# Substitutions in an antibody Fv against a plasmid stabilization system protein

The target was a plasmid stabilization system protein, possibly a single domain of it. The site was a largely helical surface, bordered by strands, with both hydrophobic and charged side chains. All structures and binding outcomes here were predicted in silico, and none was measured.

Target sequence: MAEIVWTEEAERWLRDIHDYIASDNSVAAAKVITGIFEKSQELRRFPKIGHKYRDEPEGEIRILLYGHYRIAYLLRPSQAIDVLGVFHGALDIARYFP

Starting Fv: VH: QVQLVQSGAEVKKPGSSVKVSCKASGGIFSFDIFSWVRQAPGQGLEWMGWIMVIVRFTNYAQKFQGRVIITADESSNTAYMELNSLKSEDTAVYYCAKEHLGGSSSSGSDGIGAMDIWGQGTMVTVSS VL: DIVLTQTPLSLPVSLGDQASISCRSSQSVVNDFGNTLLHWYLQKPGQSPKLLIYKVSNRYSGVPDRFSGSGSGTDFTLKISRVEAEDLGVYFCSQNLFDVPVTFGAGTKLELK

Numbering is sequential along each chain. Binder residues are marked VH or VL, and unmarked residues belong to the target. At the start, the VH loops lay across a hydrophobic patch around L14, I33 and F37, while VL approached V27, A30 and K31.

## 1. VH I54G and VH L101F

VH I54, in CDR-H2, packed against E11 and hydrogen-bonded to R15 through its backbone. VH L101, in CDR-H3, rested on T34 and F37. The mutant ranked worse than the starting design. It had no reliable pose, so lost packing from the glycine and crowding from the phenylalanine were only possible explanations.

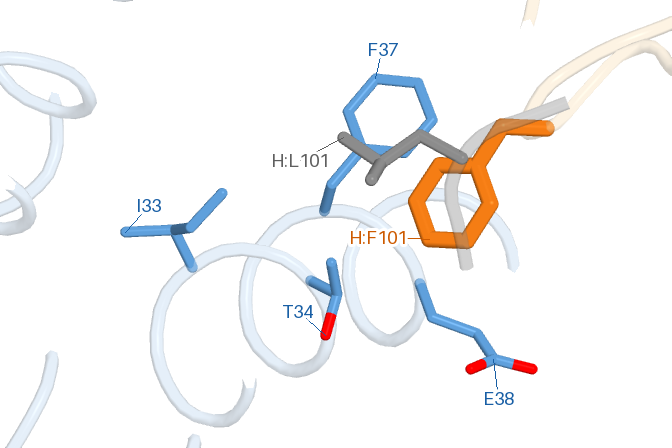
VH L101F beside I33, T34, F37 and E38, with the old side chain gray, the new one orange and target residues blue. These views use one predicted model apiece and draw its polar contacts as dashes; the description keeps to bonds found in a majority of the models.

## 2. VH G103T and VH S106R

In CDR-H3, VH G103 grazed E38 and VH S106 had no stable contact. Predicted affinity fell sharply. The complex could not be modelled with confidence, and the sparse original contacts did not explain the loss.

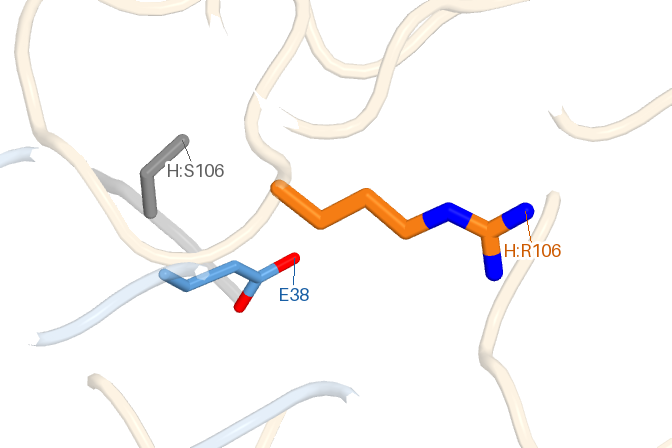
VH S106R with target residue E38.

## 3. VH R56K, VH F57V and VH S105N

In CDR-H2, VH R56 sat near the similarly charged R15, and VH F57 covered S26 and A30. VH S105, in CDR-H3, only brushed E38. This was a much poorer predicted binder, with no dependable pose. Lysine kept the positive charge and valine offered less surface than the ring, but no single cause could be identified.

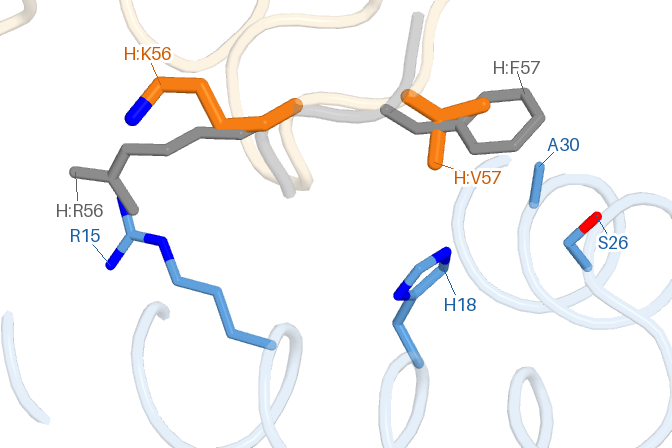
VH F57V and VH R56K near R15, H18, S26 and A30.

## 4. VH M52L, VH I54L and VH G113N

VH M52, in CDR-H2, lay on A30, and VH I54 met E11 and R15. VH G113, in CDR-H3, made no lasting contact. The mutant ranked better and became the best design so far.

The pose shifted. VH L54 packed on L14 and R15 and kept the backbone hydrogen bond, while VH L52 lightly touched I33 and T34, and VH N113 grazed E38. VH S30 gained hydrogen bonds to E11 and R15, VL F33 settled against G35, and VH R56 no longer sat near R15. The gain probably reflected this whole rearrangement, and all three substitutions were carried forward.

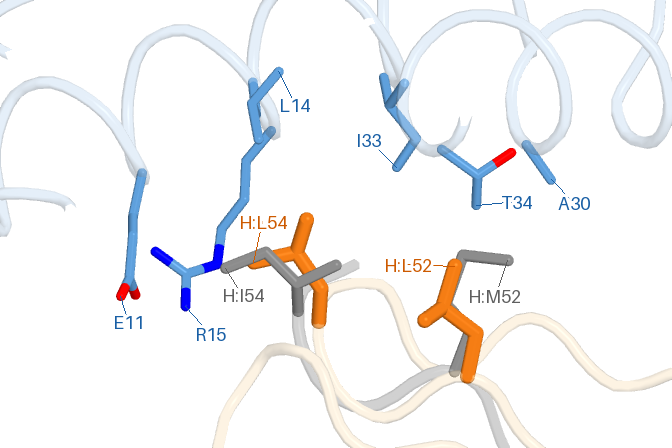
VH I54L and VH M52L among E11, L14, R15, A30, I33 and T34.

## 5. VH S106T, VL D32N and VL D99R

VH S106 now brushed E3. VL D32, in CDR-L1, and VL D99, in CDR-L3, both formed salt bridges with K31. The combination was predicted to be very harmful. VL N32 only grazed K31, and VL R99 and VH T106 had no stable contacts. Neutralizing one acid and reversing the other's charge beside a lysine was the likeliest cause.

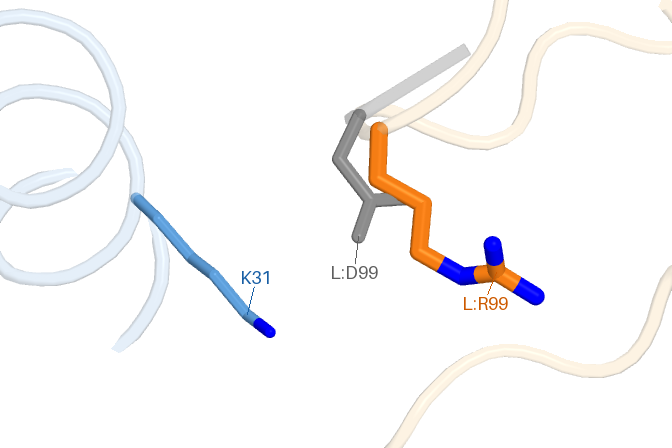
VL D99R with target residue K31.

## 6. VH F31I, VH L101F and VH G102H

VH F31, in CDR-H1, packed against W6, E11, L14 and F37. VH L101 lay on T34 and F37, and VH G102 skimmed F37 and Q41. The mutant ranked far below the best design so far.

VH I31 and VH F101 each kept only F37, and VH H102 grazed R44. VH L52 gained packing on I33 and VH S104 a backbone hydrogen bond to R44, but VH S30 lost its bond to R15. Isoleucine may have been too small to span the patch the ring had covered, though the other substitutions could have contributed.

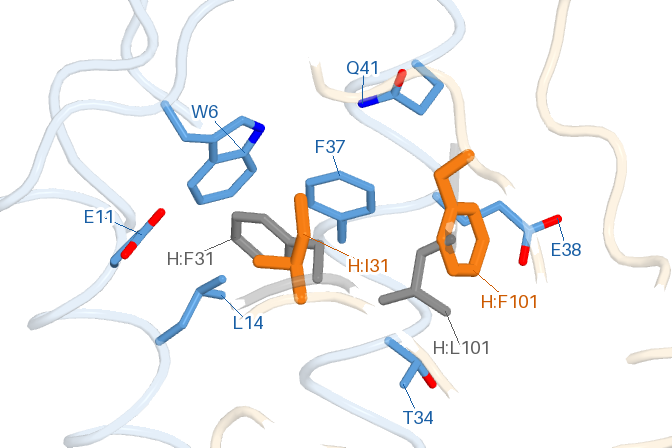
VH F31I and VH L101F near W6, E11, L14, T34 and F37.

## 7. VH F31I, VL F33Y and VL F98A

Three rings were altered: VH F31 on the hydrophobic patch, VL F33 (CDR-L1) on G35, E38, K39 and Y66, and VL F98 (CDR-L3) on A30, K31 and T34. Predicted affinity decreased steeply, and no convincing pose emerged. Replacing two rings with smaller side chains plausibly removed too much buried surface.

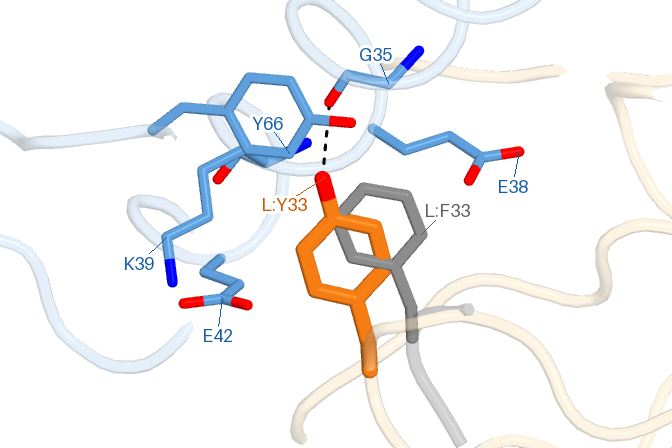
VL F33Y beside G35, E38, K39 and Y66.

## 8. VH V55T

VH V55, in CDR-H2, packed against R15, H18 and I33. Threonine made this a poorer predicted binder. It kept H18 and I33 but lost R15, as did VH L54's packing and VH S30's hydrogen bond. The two side chains are similar in shape, so the likely cost was a hydroxyl in a partly hydrophobic spot with no evident partner.

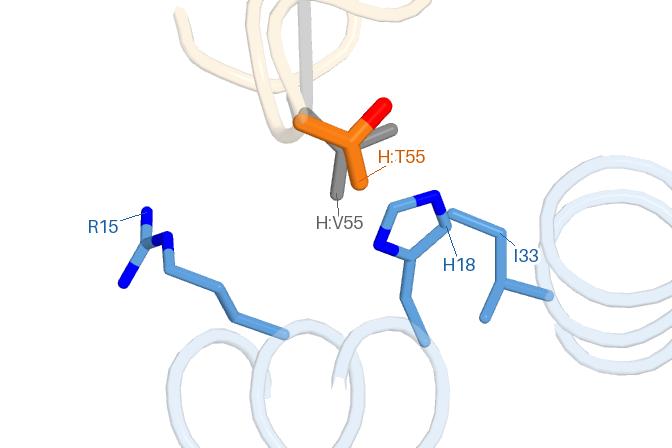
VH V55T with R15, H18 and I33.

## 9. VH S107T, VH G108R and VL F33S

VH S107 and VH G108, in CDR-H3, had no regular contact with the target, whereas VL F33 covered G35, E38, K39 and Y66. The mutant ranked worse. The new VH residues still made no stable contact, and VL S33 merely grazed E38. Loss of the ring's packing was the simplest explanation, although a change in CDR-H3 shape was not excluded.

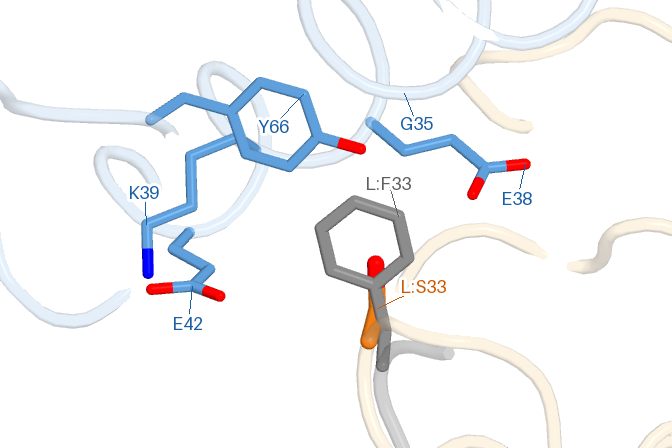
VL F33S near G35, E38, K39 and Y66.

## 10. VL F33Y

This time the ring lying on G35, E38, K39 and Y66 gained a hydroxyl, with no other change. The substitution was predicted to be harmful. VL Y33 hydrogen-bonded to the G35 backbone and packed on E38, but no longer on K39 or Y66. The new bond apparently did not repay the lost packing. Like the serine mutant, this suggested a preference for an unmodified phenyl ring.

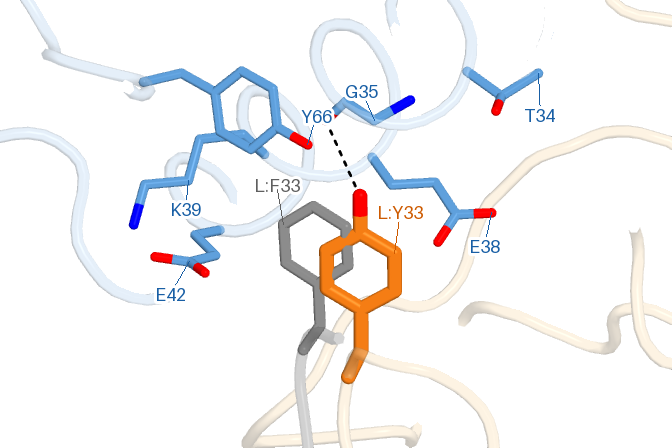
VL F33Y with T34, G35, E38, K39 and Y66.

## 11. VH L54Q and VL F98L

VH L54 packed on L14 and R15, with a backbone hydrogen bond to R15, and VL F98 lay over A30, K31 and T34. Predicted binding was far weaker.

The Fv moved, placing VH Q54 and VH V55 on W6, VL L98 on T34 and E38, VH W50 on T34, and VH L52 on F37. VH S30 lost its hydrogen bonds and VH F31 left E11. A polar residue on the hydrophobic patch, the missing VL ring, or both may have unsettled the earlier pose.

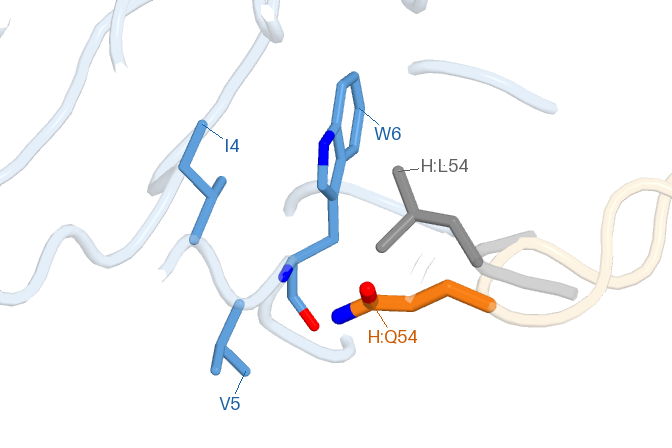
VH L54Q near I4, V5 and W6, with the old binder superimposed on the new pose.

## 12. VH G102S

VH G102 made only glancing contact with F37 and Q41. Serine was predicted to be harmless, ranking about level with glycine. It packed on both residues, so there seemed to be room for a small side chain but little to gain. The substitution was not kept.

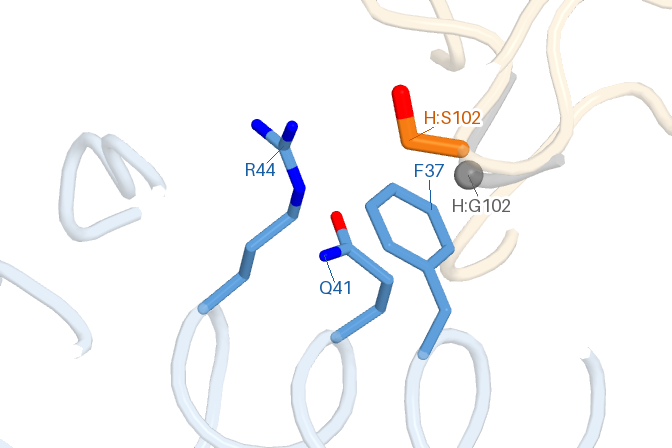
VH G102S beside F37, Q41 and R44.

## 13. VH F57Y

VH F57 lay across S26, V27 and A30. Predicted affinity was essentially unchanged. Tyrosine kept the same contacts, suggesting that the ring did the work and the hydroxyl mattered little here. Phenylalanine was retained.

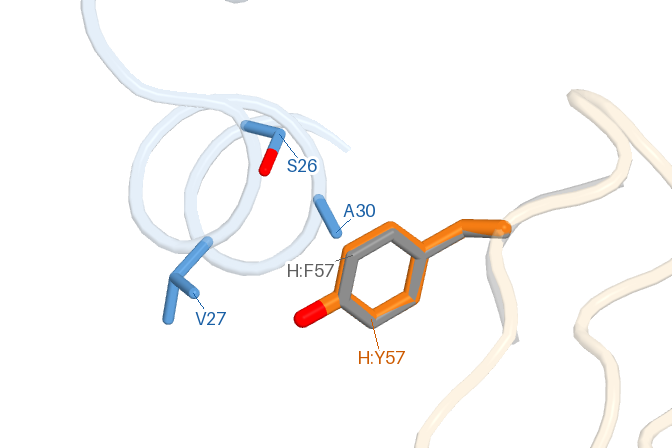
VH F57Y over S26, V27 and A30.

## 14. VH L54F and VH L101I

VH L54 contacted L14 and R15, and VH L101 contacted T34 and F37. The pair gave a better predicted binder and was carried forward as the best design so far.

VH F54 reached E11, L14, R15, I33 and F37, keeping the backbone hydrogen bond to R15. VH I101 held only F37, while VH L52 took up packing on T34 and VL D99 packed on K31. VH S30 lost its hydrogen bonds and VH V55 left R15. Broader coverage of the hydrophobic patch probably outweighed these losses, consistent with the poorer glycine and glutamine mutants at VH position 54. Neither substitution was tested alone.

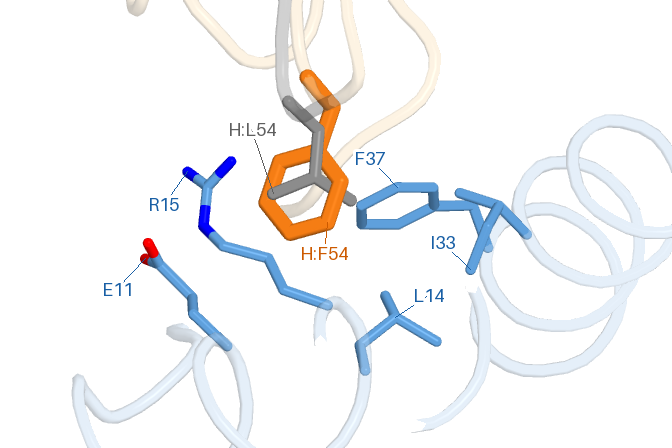
VH L54F among E11, L14, R15, I33 and F37.

## 15. VH S30R

VH S30, in CDR-H1, now had no stable contact. Arginine increased predicted affinity, making this the best design so far. VH R30 packed against E11 and formed a salt bridge with it. That pairing apparently outweighed any repulsion from nearby R15.

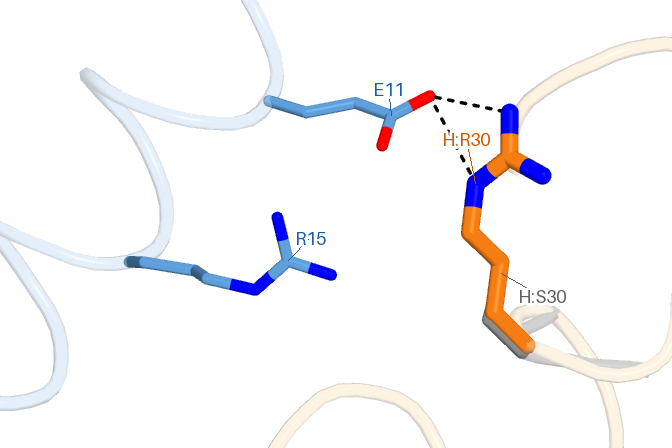
VH S30R with E11 and R15.

## 16. VH S105L

In the best design so far, VH S105 hydrogen-bonded to the backbone of strand residue I4 through both its own backbone and its side chain. Leucine ranked far worse.

VH L105 only brushed R44, and the I4 bonds disappeared along with the bond from VH S104 to the W6 backbone. VH F31 traded E11 for L14 and VH F54 left F37, while VH V55 gained I33 and VH D110 a salt bridge with R45. A bulky side chain without a hydroxyl probably prevented CDR-H3 from pairing with the strand.

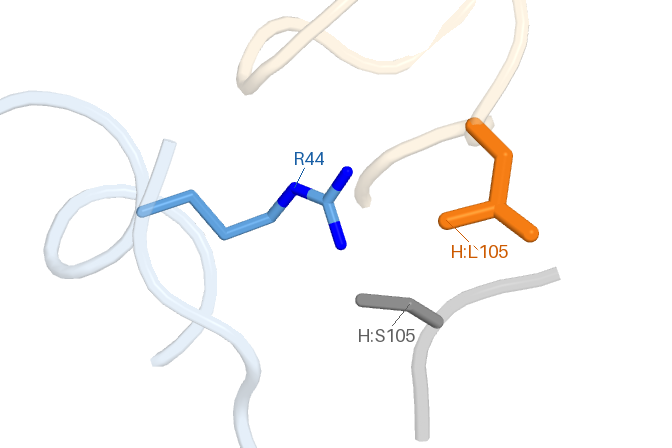
VH S105L near R44, with the old binder superimposed on the new pose.

## 17. VH G103R

VH G103 hydrogen-bonded to Q41 through its backbone. The substitution was predicted to be strongly harmful. VH R103 lost that bond and sat near the positive R44. Again VH S104 released W6, VH F31 moved from E11 to L14, VH F54 left F37 and VH V55 gained I33. Repulsion may have contributed, but the neutral threonine in mutant 2 also accompanied a large loss, so the loop may need glycine's small size or flexibility.

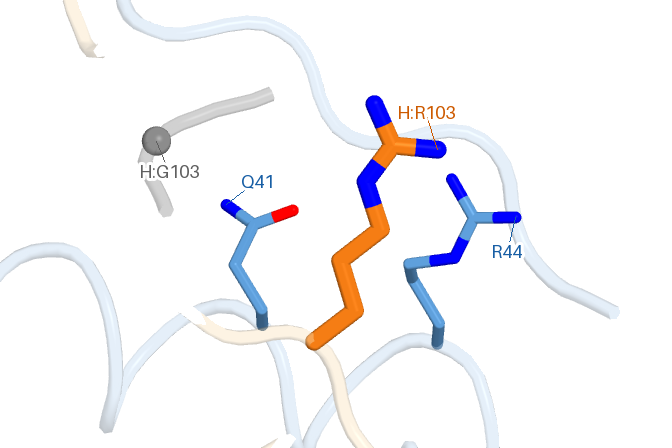
VH G103R near Q41 and R44, with the old binder superimposed on the new pose.

## The best design

Mutant 15 was the best overall. It ranked far better than the start and had a confidently predicted interface. It carried VH S30R, M52L, I54F, L101I and G113N, with VL unchanged.

Final Fv: VH: QVQLVQSGAEVKKPGSSVKVSCKASGGIFRFDIFSWVRQAPGQGLEWMGWILVFVRFTNYAQKFQGRVIITADESSNTAYMELNSLKSEDTAVYYCAKEHIGGSSSSGSDGINAMDIWGQGTMVTVSS VL: DIVLTQTPLSLPVSLGDQASISCRSSQSVVNDFGNTLLHWYLQKPGQSPKLLIYKVSNRYSGVPDRFSGSGSGTDFTLKISRVEAEDLGVYFCSQNLFDVPVTFGAGTKLELK

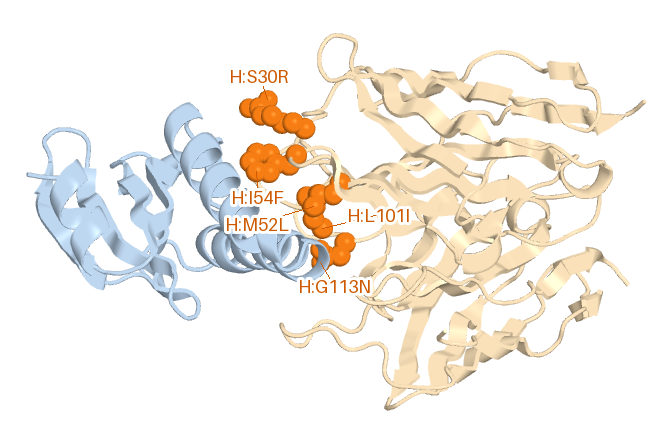
The final complex, with the target pale blue, the binder pale orange and side chains that differ from the start as orange spheres.

## What the predictions favor

The predictions favored hydrophobic cover of the patch around L14, I33 and F37, with phenylalanines at VH 31 and 54 and aliphatic residues at VH 52, 55 and 101. Rings also suited the surrounding surface: phenylalanine or tyrosine at VH 57 over S26, V27 and A30, and phenylalanine at VL 33 and 98. Complementary charges were favored too, with arginine at VH 30 facing E11 and aspartates at VL 32 and 99 facing K31. In CDR-H3, glycine at VH 103 and serines at VH 104 and 105 supplied hydrogen bonds to Q41 and the strand backbone at W6 and I4.

The changes to avoid were a hydroxyl at VH 55 or VL 33, arginine at VH 103 and leucine at VH 105. Shrinking the interface rings, placing glycine or glutamine at VH 54 or phenylalanine at VH 101, and removing the acids near K31 were also disfavored, though seen only in combination with other substitutions.